Fitting a helical minibinder to a phage head-tail joining protein

A surface that mixes charged and nonpolar groups poses a chemical problem: a binder must cover the greasy patches while compensating the polar groups it takes out of water. The target here, a phage head-tail joining protein domain-containing protein from Stratiformator vulcanicus, presented such a mixture across its strands and loops. All structures and effects on binding were computed, not measured.

Target sequence: MGIIDRASGLRAATAVRLRGVSVSYRRKDGTTESVVAAPGRTDHADVDGNGGTVTVRSDDWLIRPEDFTAQFGAAAVPVEGDRITFRGRVYRLQPFGGEPVYRPSDQDRRLWRMHSKDIGAEE

Starting minibinder, 84 residues: SDEEFLRYFFEGMKIGYQSADFDLDFVNDGTVTKKELRETRDFLIKARKEVLSGDLSKKTKKIVRKGYNDLIKLYEELIKLAKN

Computed backbone of the complex, before any changes:
Amino acid sequence: MGIIDRASGLRAATAVRLRGVSVSYRRKDGTTESVVAAPGRTDHADVDGNGGTVTVRSDDWLIRPEDFTAQFGAAAVPVEGDRITFRGRVYRLQPFGGEPVYRPSDQDRRLWRMHSKDIGAEE
Amino acid sequence: SDEEFLRYFFEGMKIGYQSADFDLDFVNDGTVTKKELRETRDFLIKARKEVLSGDLSKKTKKIVRKGYNDLIKLYEELIKLAKN
């Protein structure tokens, strides 16, 4: 098994994620473009009002950084307060627990994982 | 190595299950169609074929096939539940 075959196998394993969907991404300055992102979810530990531990779930969006920068510029990154609209729902990007607004996905550093919260129906 | 490949494979499966959990909400509220879910299932079937045609050990191929089959079956259930 050669290095090229191993790299191909790793890329094929990354492709087991679901097909990306087209979403409308709006930056805080109002700039809005369609981007392709795969929806996901992450559970985060948090503390409730009584000091107990609860699980809070973020609605996540996995995107290739090059697809994002192609739409918004080479220096563009996801920022807290940016919004995604998908299937009539609006999602606001925000940090969750100890995780930032976005991070490289675990071992596949060719993806960004963005965390968001469903904030209601599209107007 | 097969071990390194399997780490990436299980991460991909985790992402797949997260996406399916997301799709279930849209099934429940009626905003995803059977066609859209079938496209996802068909993508997984194609991906399974491509990965299994690769240069992996027989043991590793068994694990990969089971992982894909389970996720494909989950999407077949979502298709049954979808209204459109």

In the starting model, the binder's first helix supplied most of the interface. Its Phe22 lay against target Pro39, Trp61 and Tyr91, while neighbouring aspartates paired with target arginines. Each mutant was made from the running best and compared with it.

With E4D/D21G/L44H, the binder was predicted to hold the target less firmly. No reliable pose emerged. Binder Glu4 and Leu44 had only grazed the target, whereas Asp21 had formed salt bridges with target Arg41 and Arg57. Exchanging that charge for helix-destabilizing glycine was a plausible cause, though it was not tested alone.

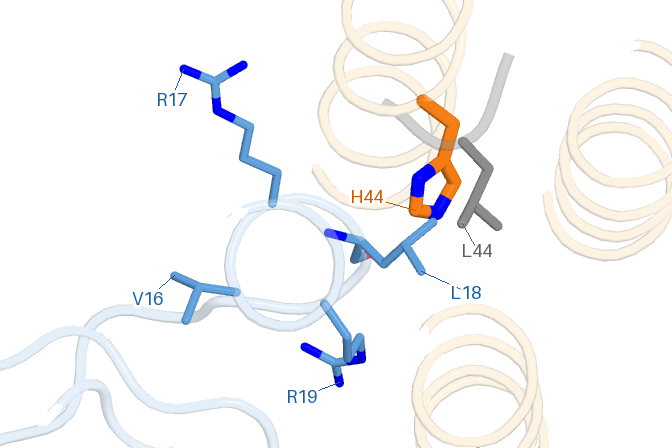
L44H near target Val16, Arg17, Leu18 and Arg19, with the old side chain gray, the new one orange and target residues blue. Here and below, any dashes link polar atoms that lie close in one sampled model; the discussion ignores those that don't recur across predictions.

The Q18E mutant was expected to bind far more avidly than the running best, and took its place. Like glutamine, glutamate rested on target Gly40 and hydrogen-bonded to the Arg41 backbone, but the hydrogen bond to target Arg113 became a salt bridge. The pose shifted as well. Adding charge with little change of shape probably explained the gain, despite the nearby target Asp60.

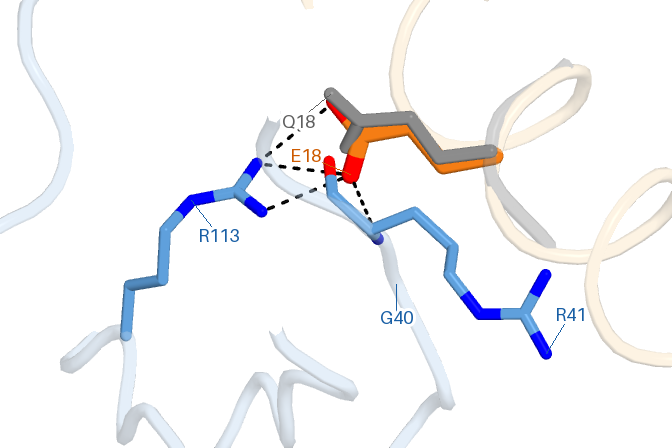
Q18E with target Gly40, Arg41 and Arg113.

Predicted affinity for F26S/F43Y/A47S went up, making it the running best. Binder Ser26 hydrogen-bonded to target Arg87, where phenylalanine had only packed. In the second helix, Tyr43 and Ser47 added hydrogen bonds to the target backbone at Arg17 and Ala15, respectively. Each replacement supplied a hydroxyl that seemed to suit these loops, but their contributions could not be separated.

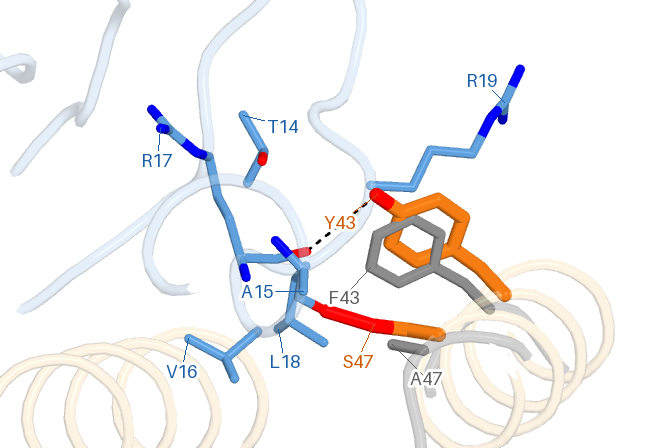
F43Y and A47S beside target residues Thr14 through Arg19.

For predicted binding, E4K/Y8H/E36M was harmful. Binder Lys4 removed a repulsion with target Asp5, and His8 traded tyrosine's packing for a hydrogen bond to target Asp108 and contact with Arg110. However, Met36 gave up a salt bridge to target Arg87, and binder Glu11 lost hydrogen bonds to target Ser105 and Gln107. The losses apparently outweighed the gains.

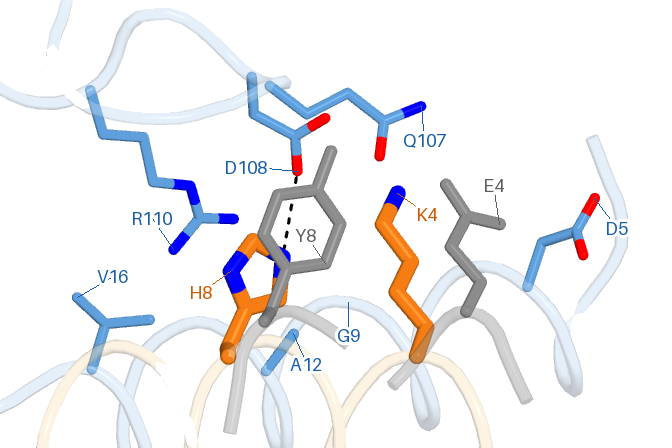
Y8H and E4K with target Asp5, Gln107, Asp108 and Arg110.

With F5V/I15L/D21Y/E39Y, the modelled binder held the target far less firmly and could not be placed with confidence. Binder Phe5 and Glu39 had made little contact, but Ile15 had rested on target Leu62. Asp21 was again removed from its arginine partners, a likely cost, although altered packing at position 15 could also have mattered.

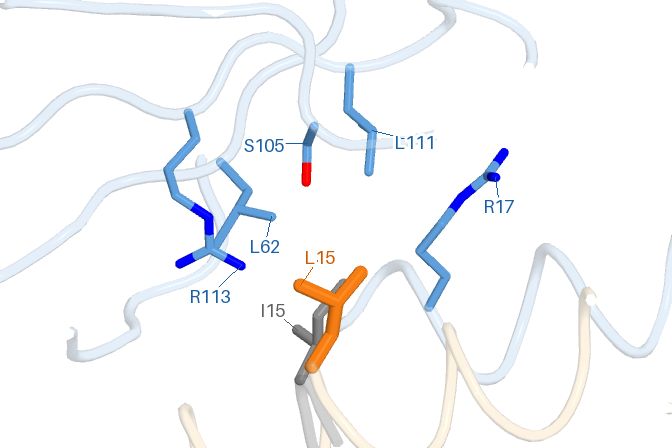
I15L with target Arg17, Leu62, Leu111 and Arg113.

The F5M/Y8F/D23S/T31E mutant was predicted to bind far less avidly than the running best. Its pose was uncertain, leaving only the old contacts as evidence. Binder Tyr8 had lain against target Ala12, Gln107 and Asp108, while Asp23 and the loop residue Thr31 had engaged target Arg87. Serine could not reproduce the Asp23 salt bridge, which may have contributed.

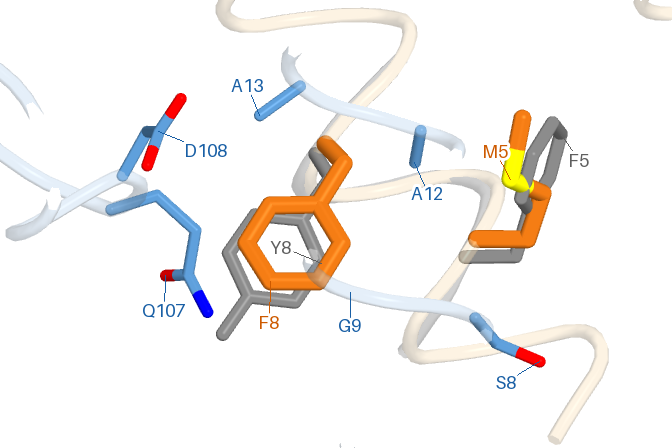
Y8F and F5M, laid onto the earlier design's pose, near target Gly9, Ala12, Gln107 and Asp108.

Predicted affinity for Y68F stayed about the same, and the replacement was not kept. Removing this hydroxyl from the third helix eliminated hydrogen bonds to the target backbone at Ala15 and Val16, but the ring still met Val16 in a shifted pose. Those bonds may have done little more than repay the cost of shedding water.

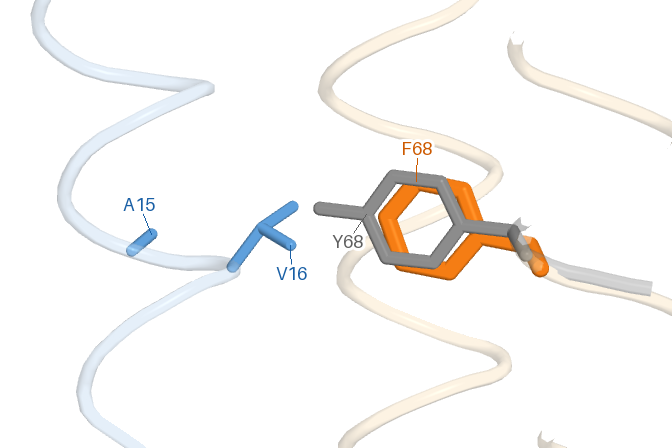
Y68F with target Ala15 and Val16.

For computed binding, E4Y/Y43Q/L44F/Y75V was very harmful. Binder Gln43 hydrogen-bonded to the backbone of target Gly20 but lost tyrosine's backbone bond and its packing along Arg17, Leu18 and Arg19. Binder Phe44 covered part of that loop as the pose shifted, evidently without making up the loss. Tyr4 and Val75 made no lasting target contact, although shrinking residue 75 might have disturbed the binder's own fold.

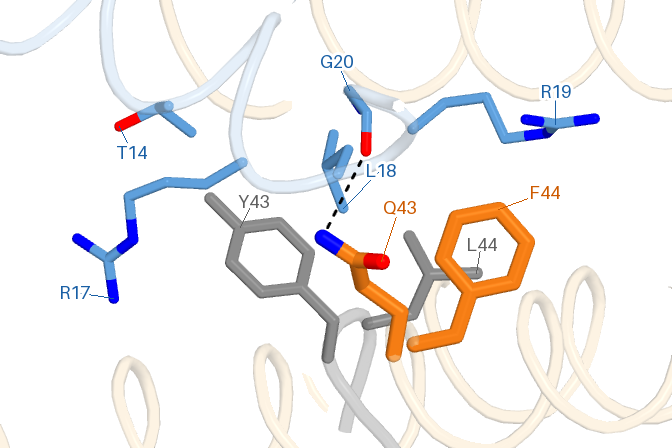
Y43Q and L44F with target Arg17, Leu18, Arg19 and Gly20.

With S53A, the binder was predicted to hold the target about as firmly, and the running best stood. Neither serine nor alanine at this second-helix position made steady contact with the target, so the hydroxyl presumably had little to contribute.

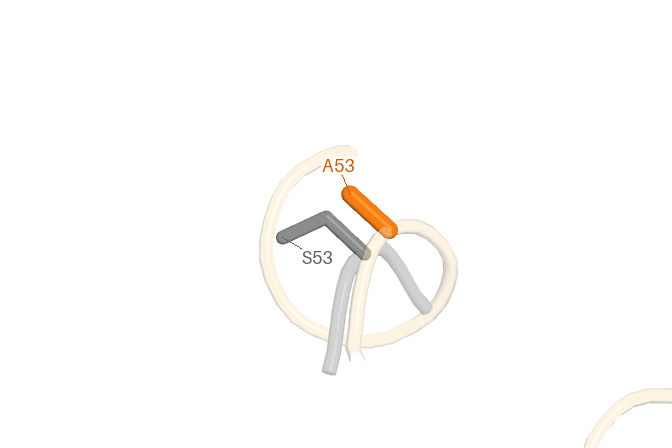
S53A, with no target residue close enough to be drawn.

The G12N/S19E/F22A/S47G mutant was expected to bind far less avidly than the running best. Alanine removed the binder ring that had nestled among target Pro39, Arg41, Trp61, Phe86 and Tyr91. The hydrogen bonds from binder Ser19 and Ser47 to the target backbone also disappeared. Asn12 reached target Arg19, but in a different overall pose. Vacating the aromatic patch was probably costly, though its share could not be isolated.

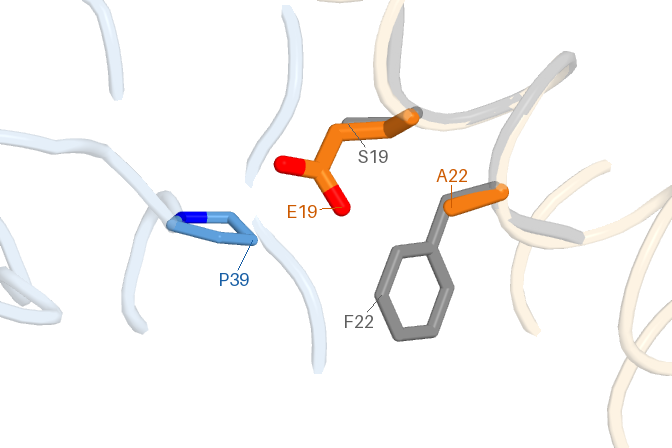
F22A and S19E near target Pro39, with the old binder laid onto the new pose.

Predicted affinity for Y8V/E11H/K14Y/S26D went down sharply, and no dependable pose was found. Binder Glu11 had hydrogen-bonded to target Ser105 and the backbone from Asp106 to Asp108, with Tyr8 packed alongside. Histidine and valine may have fitted that loop poorly. Binder Lys14 had lacked a steady partner, and whether Asp26 could retain serine's contact with target Arg87 remained unknown.

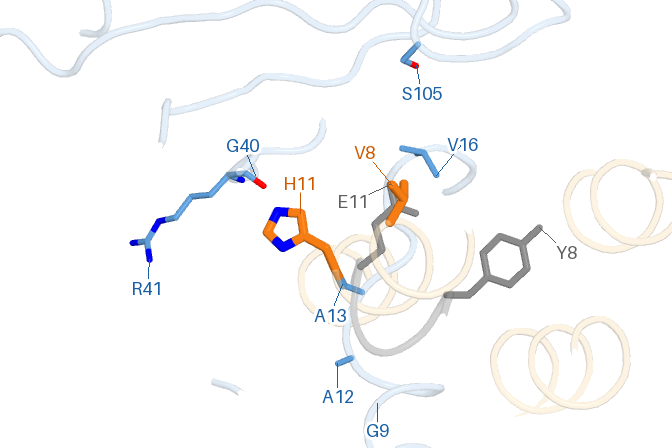
E11H and Y8V with target Gly9, Ala12, Val16 and Ser105.

For predicted binding, D2E was inconsequential, and it was set aside. It lengthened a side chain near the binder's amino terminus without changing its charge or engaging the target. Binder Glu11 lost its hydrogen bond to target Ser105, suggesting that this particular bond was dispensable.

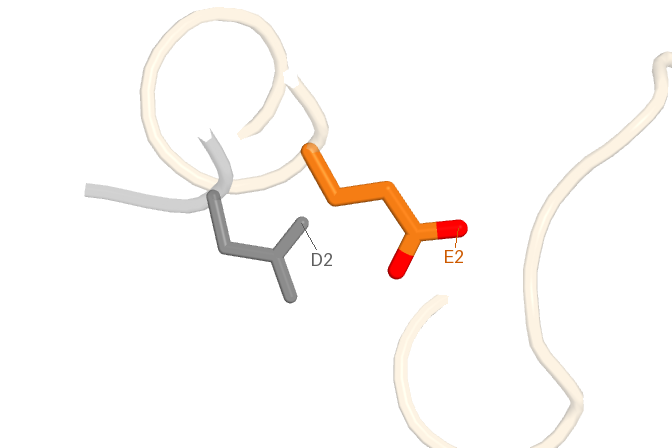
D2E, with no target residue near enough to show.

With D2E/S53A/D70N, the modelled binder held the target about as firmly as before. Two individually neutral replacements were joined by the removal of a charge from the third helix. None of these positions engaged the target steadily before or after, and the mutant was not carried forward.

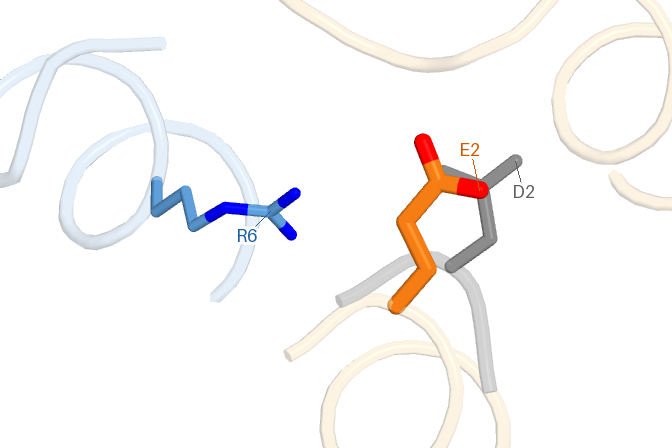
D2E with target Arg6.

The E4H/F9Y/V32Y mutant was predicted to bind less avidly than the running best. Binder His4 only brushed target Asp108, and Tyr9 preserved the packing on target Val16. In the binder's loop, Tyr32 stayed against target Arg87 and added a hydrogen bond to Arg19. Yet the pose shifted, and binder Tyr8 and Glu11 lost contact with target Gln107. Accommodating larger side chains may have spoiled the fit elsewhere.

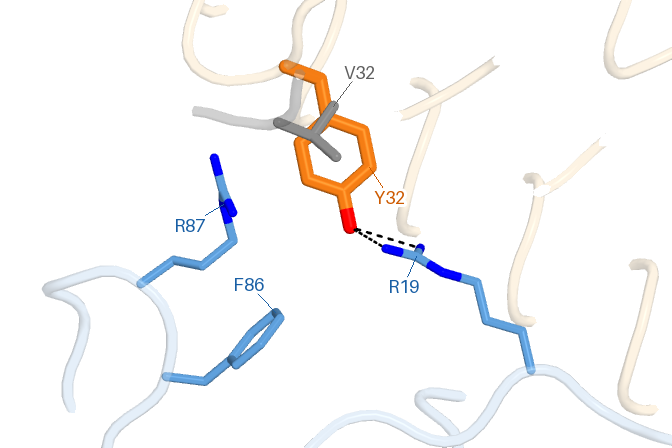
V32Y with target Arg19, Phe86 and Arg87.

Predicted affinity for N28K/D29E/D70N/L81K went up, and this mutant became the running best. Positions 28 and 29 lay in the first helix, and 70 and 81 in the third. None touched the target consistently in either design, so the contacts did not explain the gain. An effect on helix stability or overall charge was possible.

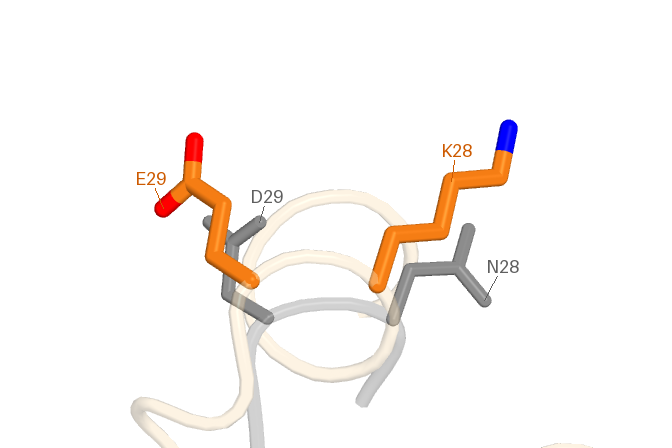
N28K and D29E, with no target residue within drawing distance.

For modelled binding, R7G/E18R/F22W/E50G was very harmful. Binder Arg18 paired with target Asp60 but put a positive charge beside Arg113, the former partner of Glu18. Gly50 forfeited a salt bridge to target Arg17, whereas Gly7 lost only a glancing contact. Trp22 still occupied the aromatic patch, but the pose shifted and binder Asp21 lost its salt bridges. Disrupted charge pairing offered a reasonable explanation.

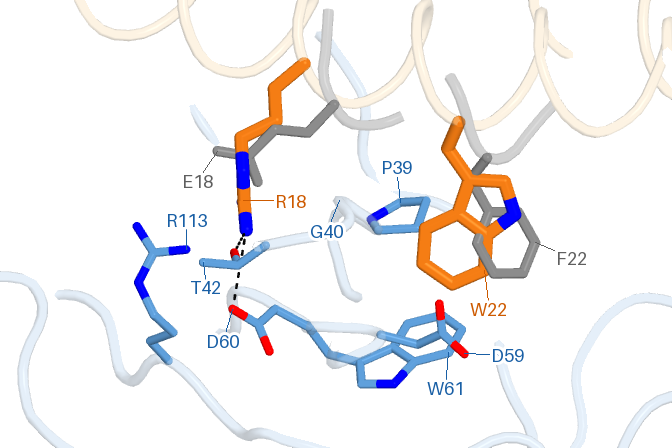
F22W and E18R with target Pro39, Asp60, Trp61 and Arg113.

The best design overall carried Q18E, F26S/F43Y/A47S and N28K/D29E/D70N/L81K. It was predicted to bind far better than the starting design, and its interface was modelled with confidence.

Final sequence: SDEEFLRYFFEGMKIGYESADFDLDSVKEGTVTKKELRETRDYLIKSRKEVLSGDLSKKTKKIVRKGYNNLIKLYEELIKKAKN

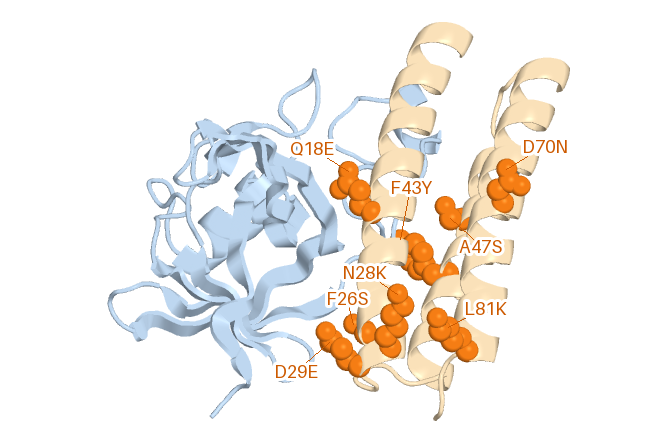
The whole final complex, with the target pale blue, the binder pale orange and side chains that differ from the start as orange spheres.

The predictions favored a binder that met the target's arginines with well-placed carboxylates. The clearest case was binder Glu18 opposite target Arg113, the only gain traced to a single replacement. In the final model, binder Asp21 and Asp25 paired with target Arg41 and Arg57, Asp23 and Glu36 with target Arg87, Glu39 with target Arg19, and Glu50 with target Arg17. Placement seemed to matter more than net charge, since one improved mutant became more positive away from the interface.

Among these charges, the favored design set Phe22 in the target's aromatic patch and Tyr43 along target Arg17 to Arg19, with nonpolar Phe9, Met13 and Ile15 covering target Val16, Leu18 and Leu62. Small hydroxyl side chains completed the fit: binder Ser26 bonded to target Arg87, and Ser19 and Ser47 to the target backbone, in the final model at Pro39 and Arg17.

The predictions disfavored mutants that removed or reversed the interface acids, or stripped the rings from binder positions 22 and 43. Mutants replacing binder Glu4, Tyr8 or Glu11 also fared poorly, although these residues were not among the final contacts. All these warnings came from combined replacements, so they marked positions to treat cautiously without fixing the cost of any one change.